Mutating a minibinder against a putative superoxide reductase

The target was a putative superoxide reductase from Bacteroidota, possibly a single domain of it.

Target sequence: MPRVFKAIEIEKEEKEIKRDYLDRHMPHVICPDEVKRGEKFAVKVKLGDEYPHPDDHDHYISLIQLWNRETLLAEARYTAGVYGTLPSHVEIDFYIVAPDVSMNLSAMSVCTKHGLWQSEDRAVKVI

Starting binder sequence: GVEDWYLAEKWELDGIEVYVFENKNTGDIVTLSLIPDDDDEDYAGLNLQYAGKNKIEFREIRAPKEEALEAAREFIEEVQ

The predicted pose of the binder on its target:
């Protein structure tokens, strides 16, 4: 995945000062630690843990992408208002089939006002 | 200084141009995103993001696209 904003190396004190801004935009990859080769499994991408993101006509999450290393696997496109025009933790479940080699998953989110945001890497062992 | 920063990546998604600058000494990152302006194609929402080990800053500015790189330079000078 091309690099965009990476907040993972920020000291804890700085993260607390900017916590709401970072949290509401940050995608998280949630999936099993290991899967069997050829197994279909779910990969959830969810934005934020504490602070929901706006869902306004000019300020919403328009795109979520799932990457394995440098390969785009899947993407979900949203239109404004699909979360009821209320702040929400935008999320989606992607179903993919485990390849023959271990994966390093990451996600990107696009905020129509605040740009692109990248998750931490999520390793998945393929057995 | 600004001379310690180089363009590490340049790419585009959904009409959003993205410039990633990196400090060769610290590894700090500045990301400039040009979000298209709905009303005037010569303008963009400039989204500037500084991410460093002990520093994070954000700035958004509506400006002509041609001023984007200068805005990034000014942001770097002010924040680093």
């Amino acid at each position: 995945m091309p690099r965009v904003f990476k907040a993972i190396e920020i000291e804890k004190e700085e993260k607390e000062i900017k916590r709401d801004y970072l949290d509401r935009h940050m995608p998280h990859v949630i999936c099993p630690d290991e899967v069997k080769r050829g197994e279909k499994f779910a990969v959830k991408v969810k934005l934020g843990d504490e602070y929901p993101h706006p869902d306004d006509h000019d300020h919403y999450i328009s795109l979520i992408q799932l990457w394995n290393r440098e390969t785009l696997l899947a993407e979900a496109r949203y239109t404004a208002g699909v979360y009821g025009t209320l702040p929400s933790h935008v999320e989606i479940d992607f179903y993919i089939v485990a390849p023959d080699v271990s994966m390093n998953l990451s996600a990107m989110s696009v905020c129509t006002k605040h740009g692109l945001w990248q998750s931490e890497d999520r390793a998945v062992k393929v057995i | 200084g600004v001379e310690d920063w180089y363009l590490a990546e340049k790419w585009e998604l959904d009409g959003i141009e993205v410039y990633v600058f990196e400090n060769k000494n610290t590894g700090d990152i500045v990301t400039l995103s040009l979000i298209p302006d709905d009303d005037d194609e010569d303008y963009a929402g400039l989204n500037l993001q500084y991410a460093g080990k002990n520093k994070i800053e954000f700035r958004e500015i509506r400006a002509p696209k041609e001023e984007a790189l200068e805005a990034a330079r000014e942001f770097i000078e002010e924040v680093q």

All structures and binding effects described here were predicted by computation, and none were measured.

Candidate 1 carried two mutations in the binder, W11->F and N54->D. W11, on the first strand, had rested against target residues P2, V4, M108 and L116, while N54, in a loop, had only grazed the target's E11 and E14. The pair was predicted to boost binding, and the candidate became the parent sequence. F11 kept the contact with target L116, D54 made no lasting contact, and binder I56 gained a backbone hydrogen bond to target K18. The smaller ring may have let the binder settle differently, but the two effects could not be separated.

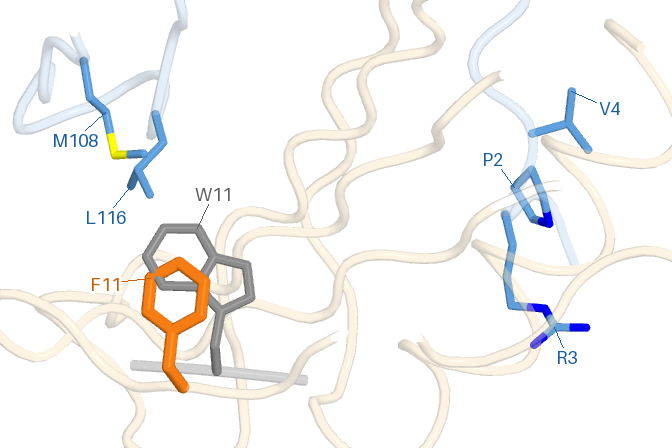
W11->F is shown with the old side chain in gray, the new one in orange, and target residues P2, R3, V4, M108 and L116 in blue. The close-ups each come from a single predicted structure, whose polar contacts are dashed; some don't hold up in repeat predictions, and the text doesn't count them.

Candidate 2 combined I35->W and F58->Y. On the binder's third strand, I35 had lain against target T112, K113 and H114, and on its fifth, F58 had met target K18, Y21, L22 and W117. Predicted binding was greatly diminished, so the parent sequence stayed. No reliable placement of the binder emerged, leaving no contacts to interpret. Either the bulky indole or the added hydroxyl could have been responsible.

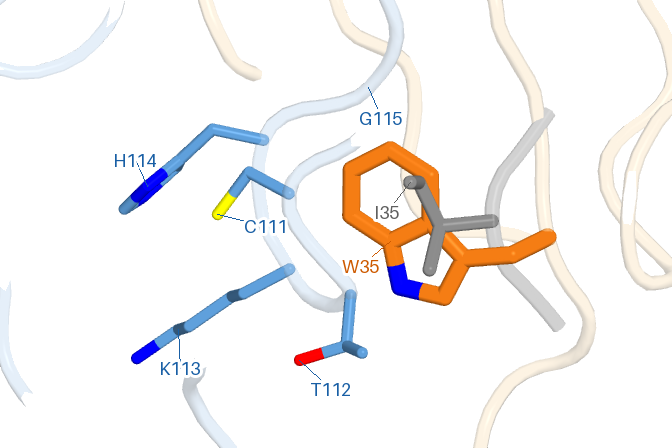
I35->W is shown near target residues C111 through G115, with the variant laid onto the earlier design's pose.

Candidate 3 tested F58->E, putting an acid in place of the ring that touched target K18, Y21, L22 and W117. This was predicted to diminish binding and was dropped. E58 touched and hydrogen-bonded to target Y21 but no longer reached the rest of that group, and binder E57 lost its salt bridge to target K18. A polar bond was probably a poor exchange for covering a largely hydrophobic patch.

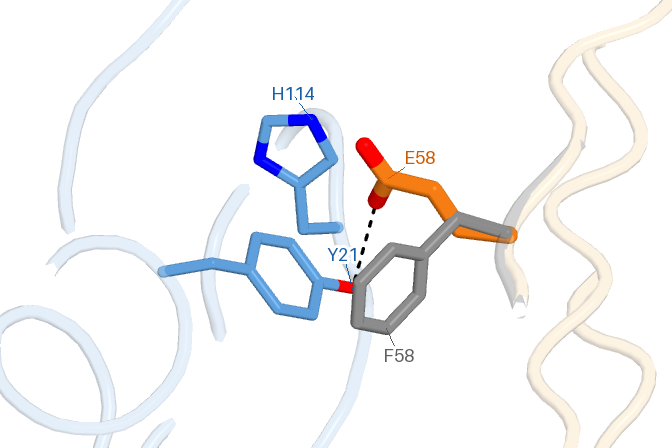
F58->E is shown with target Y21 and H114, the old binder laid onto the new pose.

Candidate 4 brought together D4->G, V18->A and G27->D. Neither D4, in a binder loop, nor G27, on the third strand, had held any steady contact, whereas V18 on the second strand had leaned on target L116. The prediction was a boost in binding, making this the parent sequence. D27 formed a salt bridge and a backbone hydrogen bond with target K6, and binder I29 came to rest on target R3. A18 only brushed target L116, and G4 made no steady contact. Pairing an acid with the lysine was a plausible source of the gain, although it was never tested alone.

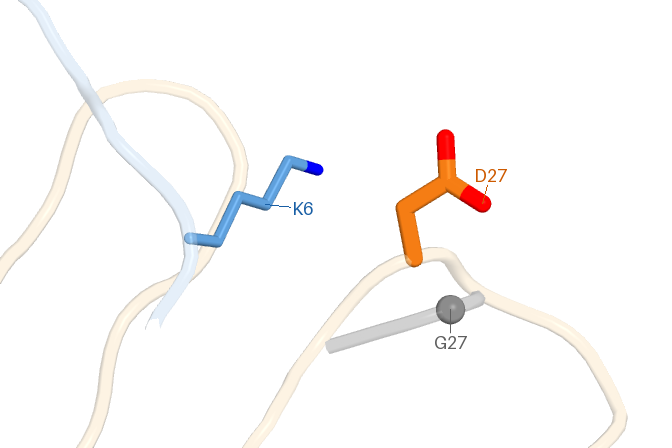
G27->D is shown with target K6, the old binder laid onto the new pose.

Candidate 5 made the mutation G52->L at a binder loop position that had just skimmed target K6 and I8. Binding was predicted to diminish sharply, and the glycine was retained. L52 found no steady partner, and the hydrogen bonds from binder D27 and T31 to the backbone of target K6 and V4 disappeared. Glycine can adopt backbone angles that are costly for leucine, so the loop may have needed that freedom.

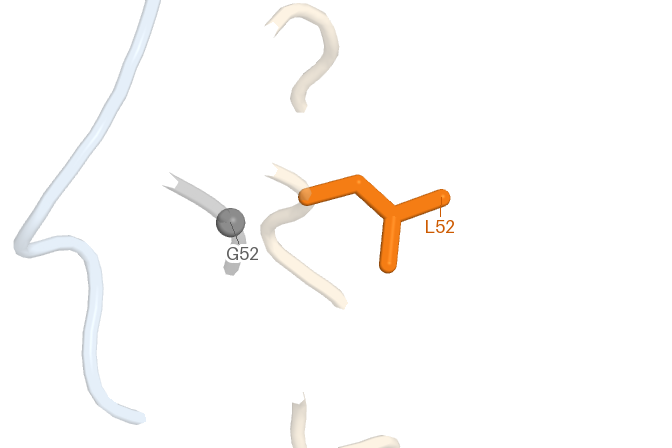
G52->L is shown with no target residue near enough to be drawn.

Candidate 6 introduced F58->Y by itself. In the current parent sequence, the phenylalanine sat against target I17, K18 and Y21. The computed effect was diminished binding, and the mutation was set aside. Y58 still touched target K18 and Y21 but left I17, and binder I56 lost contact with target W117. The hydroxyl gained no hydrogen bond to the target. Together with the glutamate result, this suggested that the site preferred a wholly nonpolar ring.

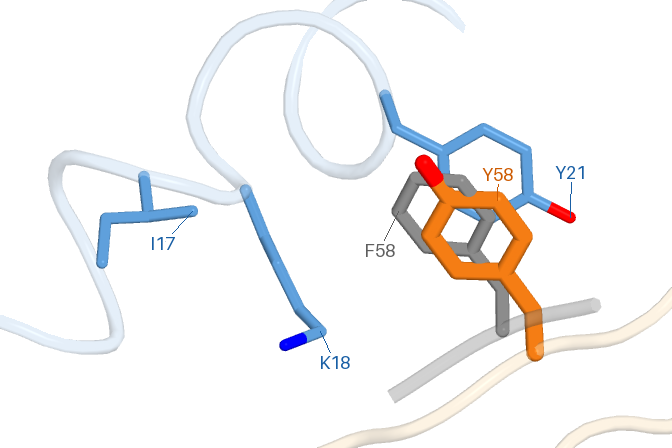
F58->Y is shown beside target I17, K18 and Y21.

Candidate 7 combined A18->V, I35->F and Q49->L. Binder A18 had been in faint contact with target L116, and I35 had rested on target K113. Q49, on the fourth strand, had lain against target F5 and W117 while hydrogen-bonding to the backbone of target H114. Together they were predicted to diminish binding severely, and none was kept. The binder could not be placed with confidence. Leucine cannot make the glutamine's hydrogen bond, and phenylalanine may have crowded position 35, but no single cause could be assigned.

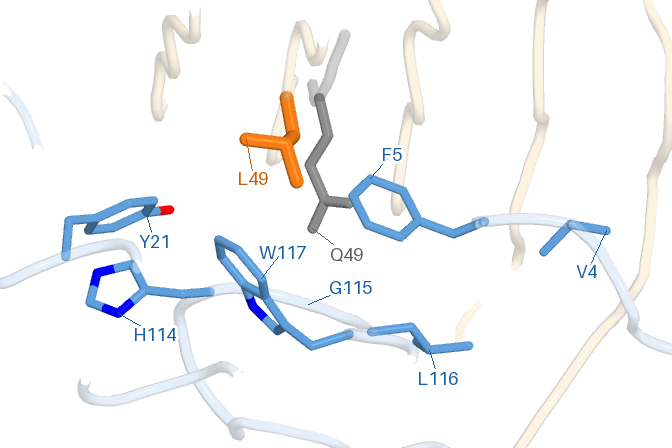
Q49->L is shown among target V4, F5, Y21 and H114 through W117.

Candidate 8 tried L13->S on the binder's first strand, where the leucine had sat against target L63 and Q65. A large drop in binding was predicted, leaving the parent sequence unchanged. S13 hydrogen-bonded to target R77, but the binder shifted, with F11 leaving target V4 and both D27 and I29 losing contacts with target K6. The leucine probably served as a hydrophobic anchor that a short polar side chain could not replace.

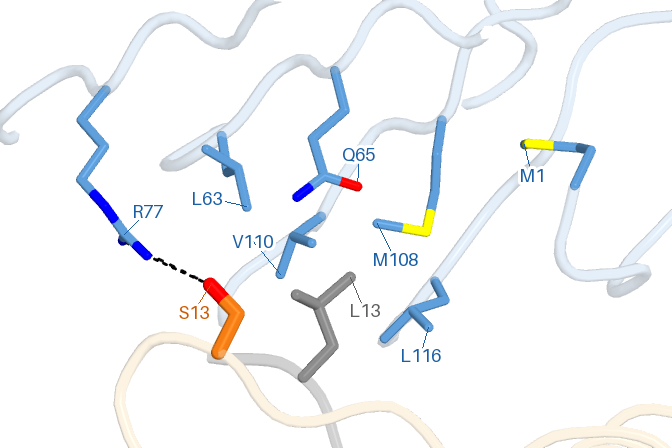
L13->S is shown with nearby target residues including L63, Q65, R77 and L116.

Candidate 9 carried V20->I, at a position on the binder's second strand that touched target V4. Predicted binding was essentially unchanged, and the parent sequence kept its valine. I20 rested on the same target residue, while binder I56 and F58 traded some contacts elsewhere. There seemed to be room for one more carbon, but little to gain from it.

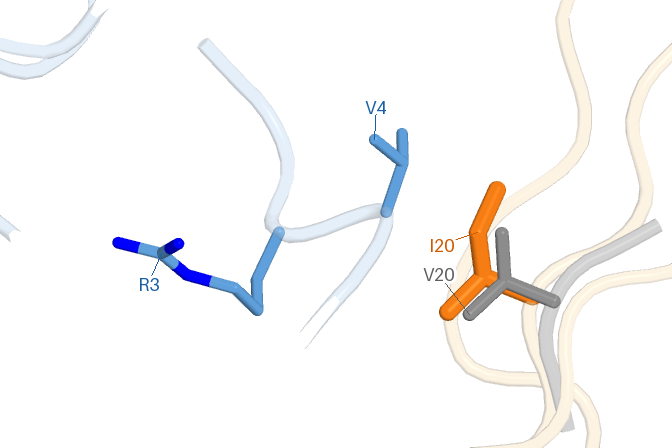
V20->I is shown next to target R3 and V4.

In candidate 10 the mutation was A51->T, on the binder's fourth strand, where alanine had touched target F5 and K6. It was predicted to make little difference to binding and was not adopted. T51 preserved both contacts and added a hydrogen bond to the backbone of target K6, while binder I56 lost its packing against target K18. The new bond may only have repaid the cost of taking the hydroxyl out of water.

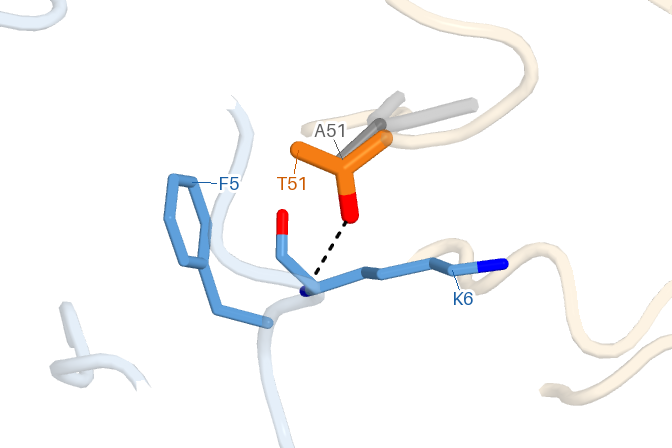
A51->T is shown with target F5 and K6.

Candidate 11 joined V20->T, Q49->M and F58->G. Binder V20 had touched target V4, and F58 had covered target I17, K18 and Y21. Q49 had met target F5, W117 and the backbone of H114. The combination was predicted to diminish binding heavily and was discarded. The binder moved, T20 and G58 had no steady contacts, and M49 lay against target Y21, L22 and W117 without the backbone hydrogen bond. Methionine seemed to occupy part of the patch vacated by the ring, but the loss could not be divided among the mutations.

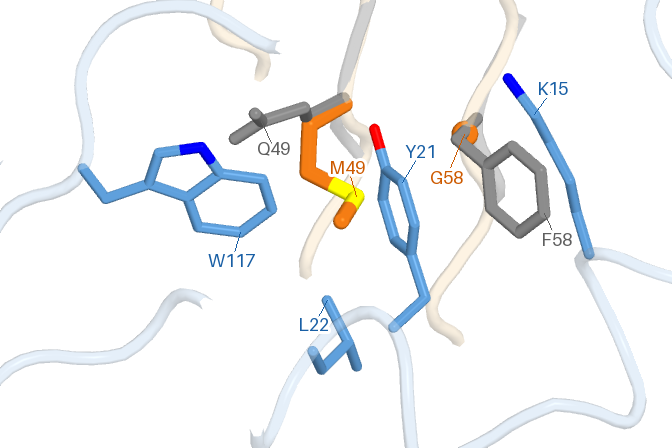
Q49->M and F58->G are shown with target K15, Y21, L22 and W117, the old binder laid onto the new pose.

Candidate 12 tested E9->Q on the binder's first strand. The glutamate had formed a salt bridge with target R3 in the starting design, but in the parent sequence it only grazed target P2. The mutation was predicted to boost binding and was carried into the parent sequence. Q9 settled against target P2 and hydrogen-bonded to the backbone of R3, while binder F58 gained contact with target F5. A neutral amide can donate to a backbone carbonyl and is easier to bury than a carboxylate, which may explain the gain.

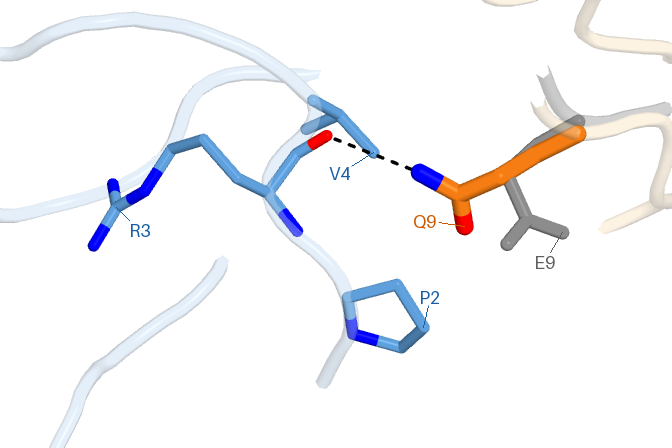
E9->Q is shown alongside target P2, R3 and V4.

Candidate 13 used V20->Y, putting a large aromatic where the binder's valine had touched target V4. Computed binding diminished steeply, so the valine remained. Y20 spread across target P2, R3 and V4, but binder F11 lost target M1, and binder D27 and N47 lost their hydrogen bonds to the backbone of target K6 and K113. Since isoleucine had been tolerated, the ring was probably too big and disturbed the fit around it.

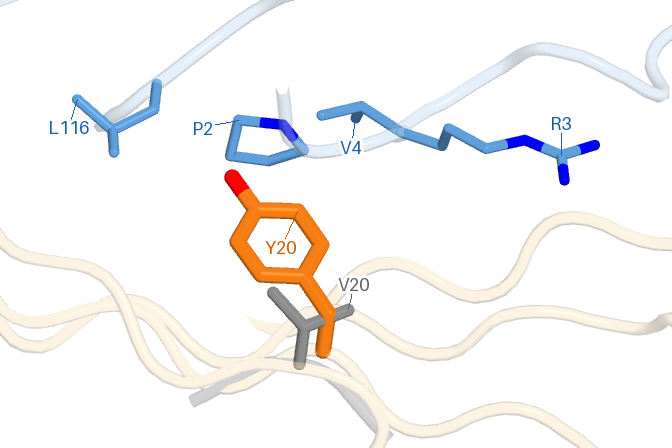
V20->Y is shown with target P2, R3, V4 and L116.

Candidate 14 made the mutation A51->G, removing the binder methyl group that touched target F5 and K6. A boost in binding was predicted, and this became the parent sequence. G51 only brushed those residues, and no new contact appeared elsewhere, so the contacts did not explain the result. Extra backbone freedom was one possibility, though the neutral outcome with threonine argued against simple crowding.

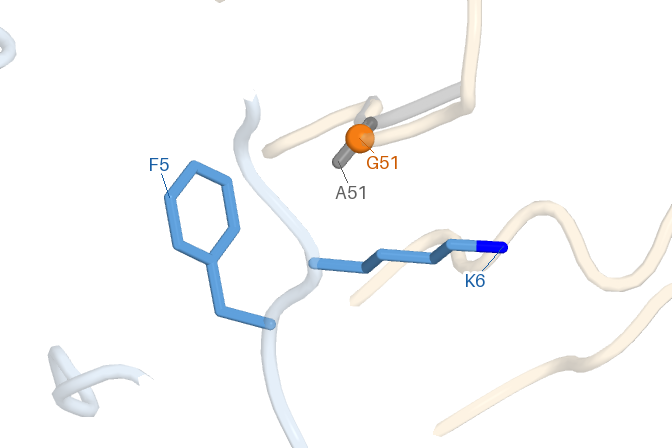
A51->G is shown beside target F5 and K6.

Candidate 15 introduced T31->F on the binder's third strand, where threonine had hydrogen-bonded to the backbone of target V4. Binding was predicted to be much diminished, and the candidate was dropped. F31 made only glancing contact with target L116 and Q118. Binder Q9 lost its hold on target P2 and R3, and F11 left target V4. Replacing a small hydrogen-bonding group with a bulky ring probably pushed the target's N-terminal segment away from the binder.

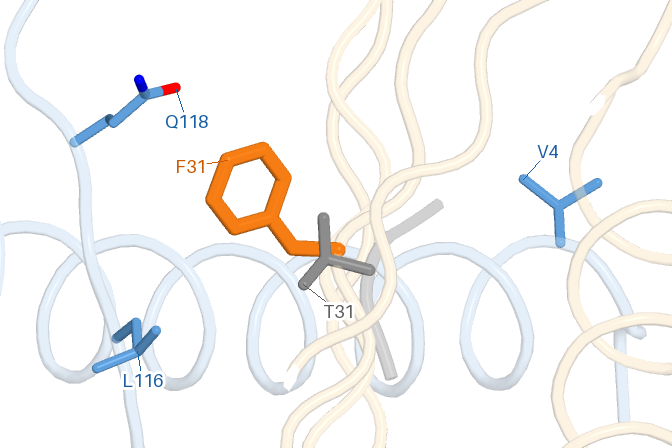
T31->F is shown with target V4, L116 and Q118.

Candidate 16 carried I16->E, at a position on the binder's second strand that had rested on target L116. The prediction showed strongly diminished binding, and the parent sequence was kept. E16 merely skirted target V110, C111, T112, G115 and L116. The binder shifted, losing contacts with target M1, R3 and the backbone of K113. The carboxylate was likely unwelcome on a mostly nonpolar surface where it found no salt bridge.

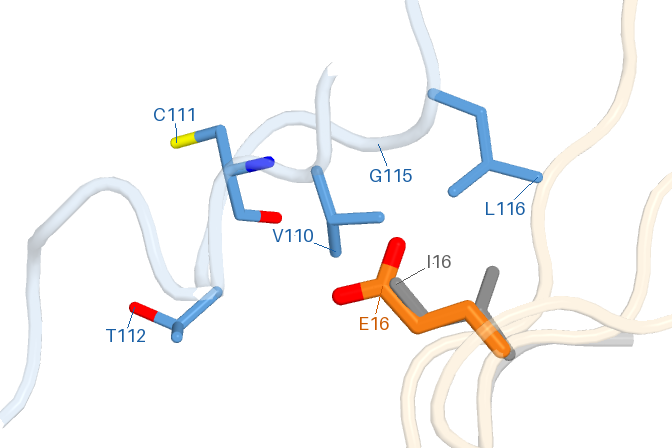
I16->E is shown near target V110, C111, T112, G115 and L116.

Candidate 17 tested I35->W alone, replacing the binder isoleucine that lay against target K113. This was predicted to diminish binding greatly and was not carried forward. W35 touched target V110, C111, T112 and G115 instead, and binder Q49 lost contact with target W117. The indole may have wedged against this part of the target at the expense of neighboring packing. That reading also fitted both earlier combinations with an aromatic at position 35.

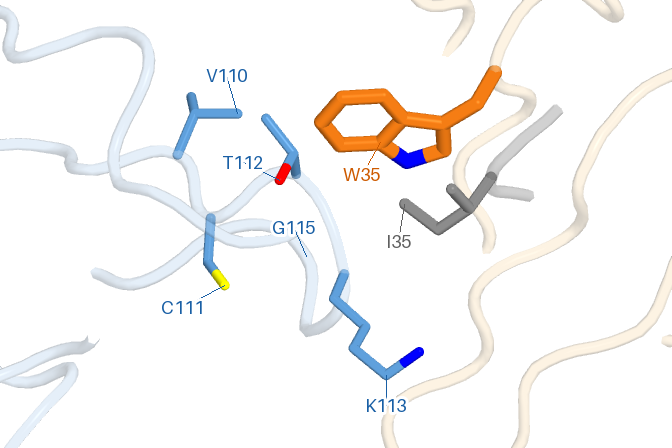
I35->W is shown with target V110, C111, T112, K113 and G115.

Candidate 18 tried K53->L in a binder loop, where lysine had been in light contact with target I8. Predicted binding hardly moved, and the lysine stayed. L53 only grazed target K6 and I8, and binder D14 picked up a contact with target V110. The position probably lay too near the rim of the interface for a hydrophobic side chain to become usefully buried.

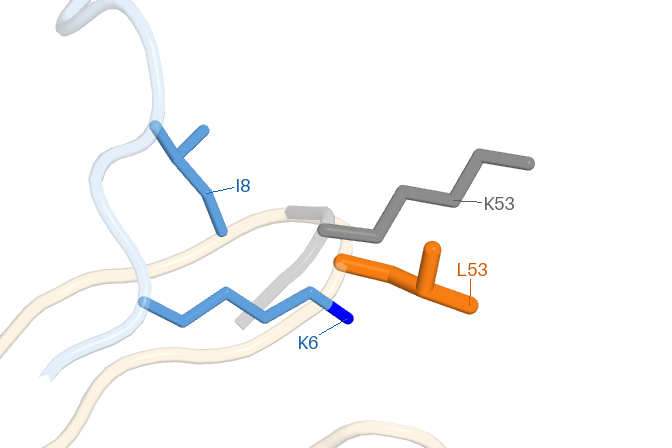
K53->L is shown next to target K6 and I8.

Candidate 19 made the mutation Q49->G. In the parent sequence, the binder's glutamine lay against target F5 and W117 and hydrogen-bonded to the backbone of target L116. The mutation was predicted to diminish binding substantially and was rejected. G49 kept only a faint contact with target F5. Binder Q9, F11 and E22 gained contacts with target P2 or R3, but D27 and I29 lost theirs with target K6. Glutamine probably mattered because it both filled space and reached the target backbone. Leucine and methionine also lacked its amide, though they were tested only in combinations.

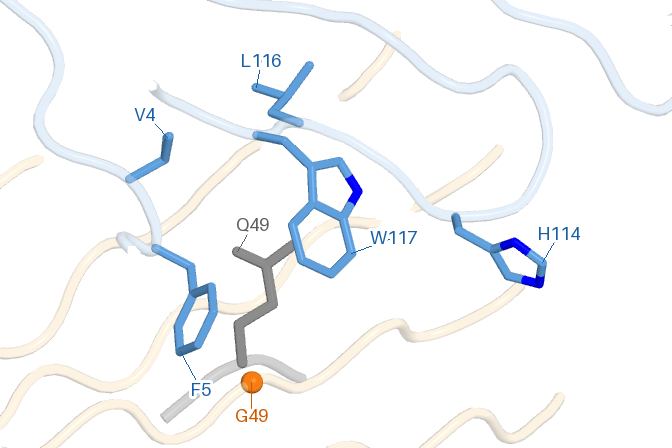
Q49->G is shown among target V4, F5, H114, L116 and W117.

The best design overall was candidate 14, which carried D4->G, E9->Q, W11->F, V18->A, G27->D, A51->G and N54->D. Its modelled interface was confident, and together these mutations were predicted to boost binding greatly over the starting design.

Final binder sequence: GVEGWYLAQKFELDGIEAYVFENKNTDDIVTLSLIPDDDDEDYAGLNLQYGGKDKIEFREIRAPKEEALEAAREFIEEVQ

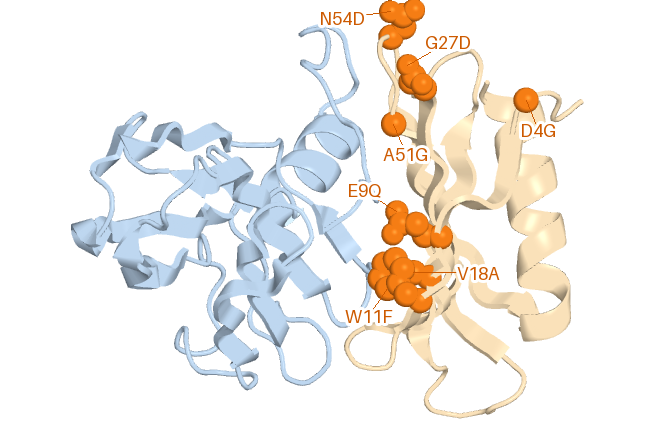
The whole final complex is shown with the target in pale blue, the binder in pale orange, and side chains that differ from the start as orange spheres.

Against this target, the predictions favored hydrophobic side chains of fitting size on two patches. Binder F11, L13 and I16 gathered around target L116, with L13 also reaching target L63 and V110. Binder I56 and F58 lay on the target helix bearing K18 and L22, and F58 also met target F5, Y21 and W117. Position 58 did best with phenylalanine, position 35 with isoleucine against target K113, and position 20 with valine or isoleucine against target V4.

The favored polar residues largely reached the target's backbone: binder Q9 to R3, T31 to V4, D27 to K6, N47 to K113 and Q49 to L116. Salt bridges from binder D14 to target R77 and from binder E57 to target K18 completed the model, though neither residue was mutated. Glycine was preferred at binder positions 51 and 52.

The predictions argued against large aromatics at binder positions 20, 31 and 35, against the polar or charged replacements tried at 13, 16 and 58, and against giving up the glutamine at 49. A new hydrogen bond or a wider contact was often not enough, especially when the packing and backbone bonds already in place were disturbed.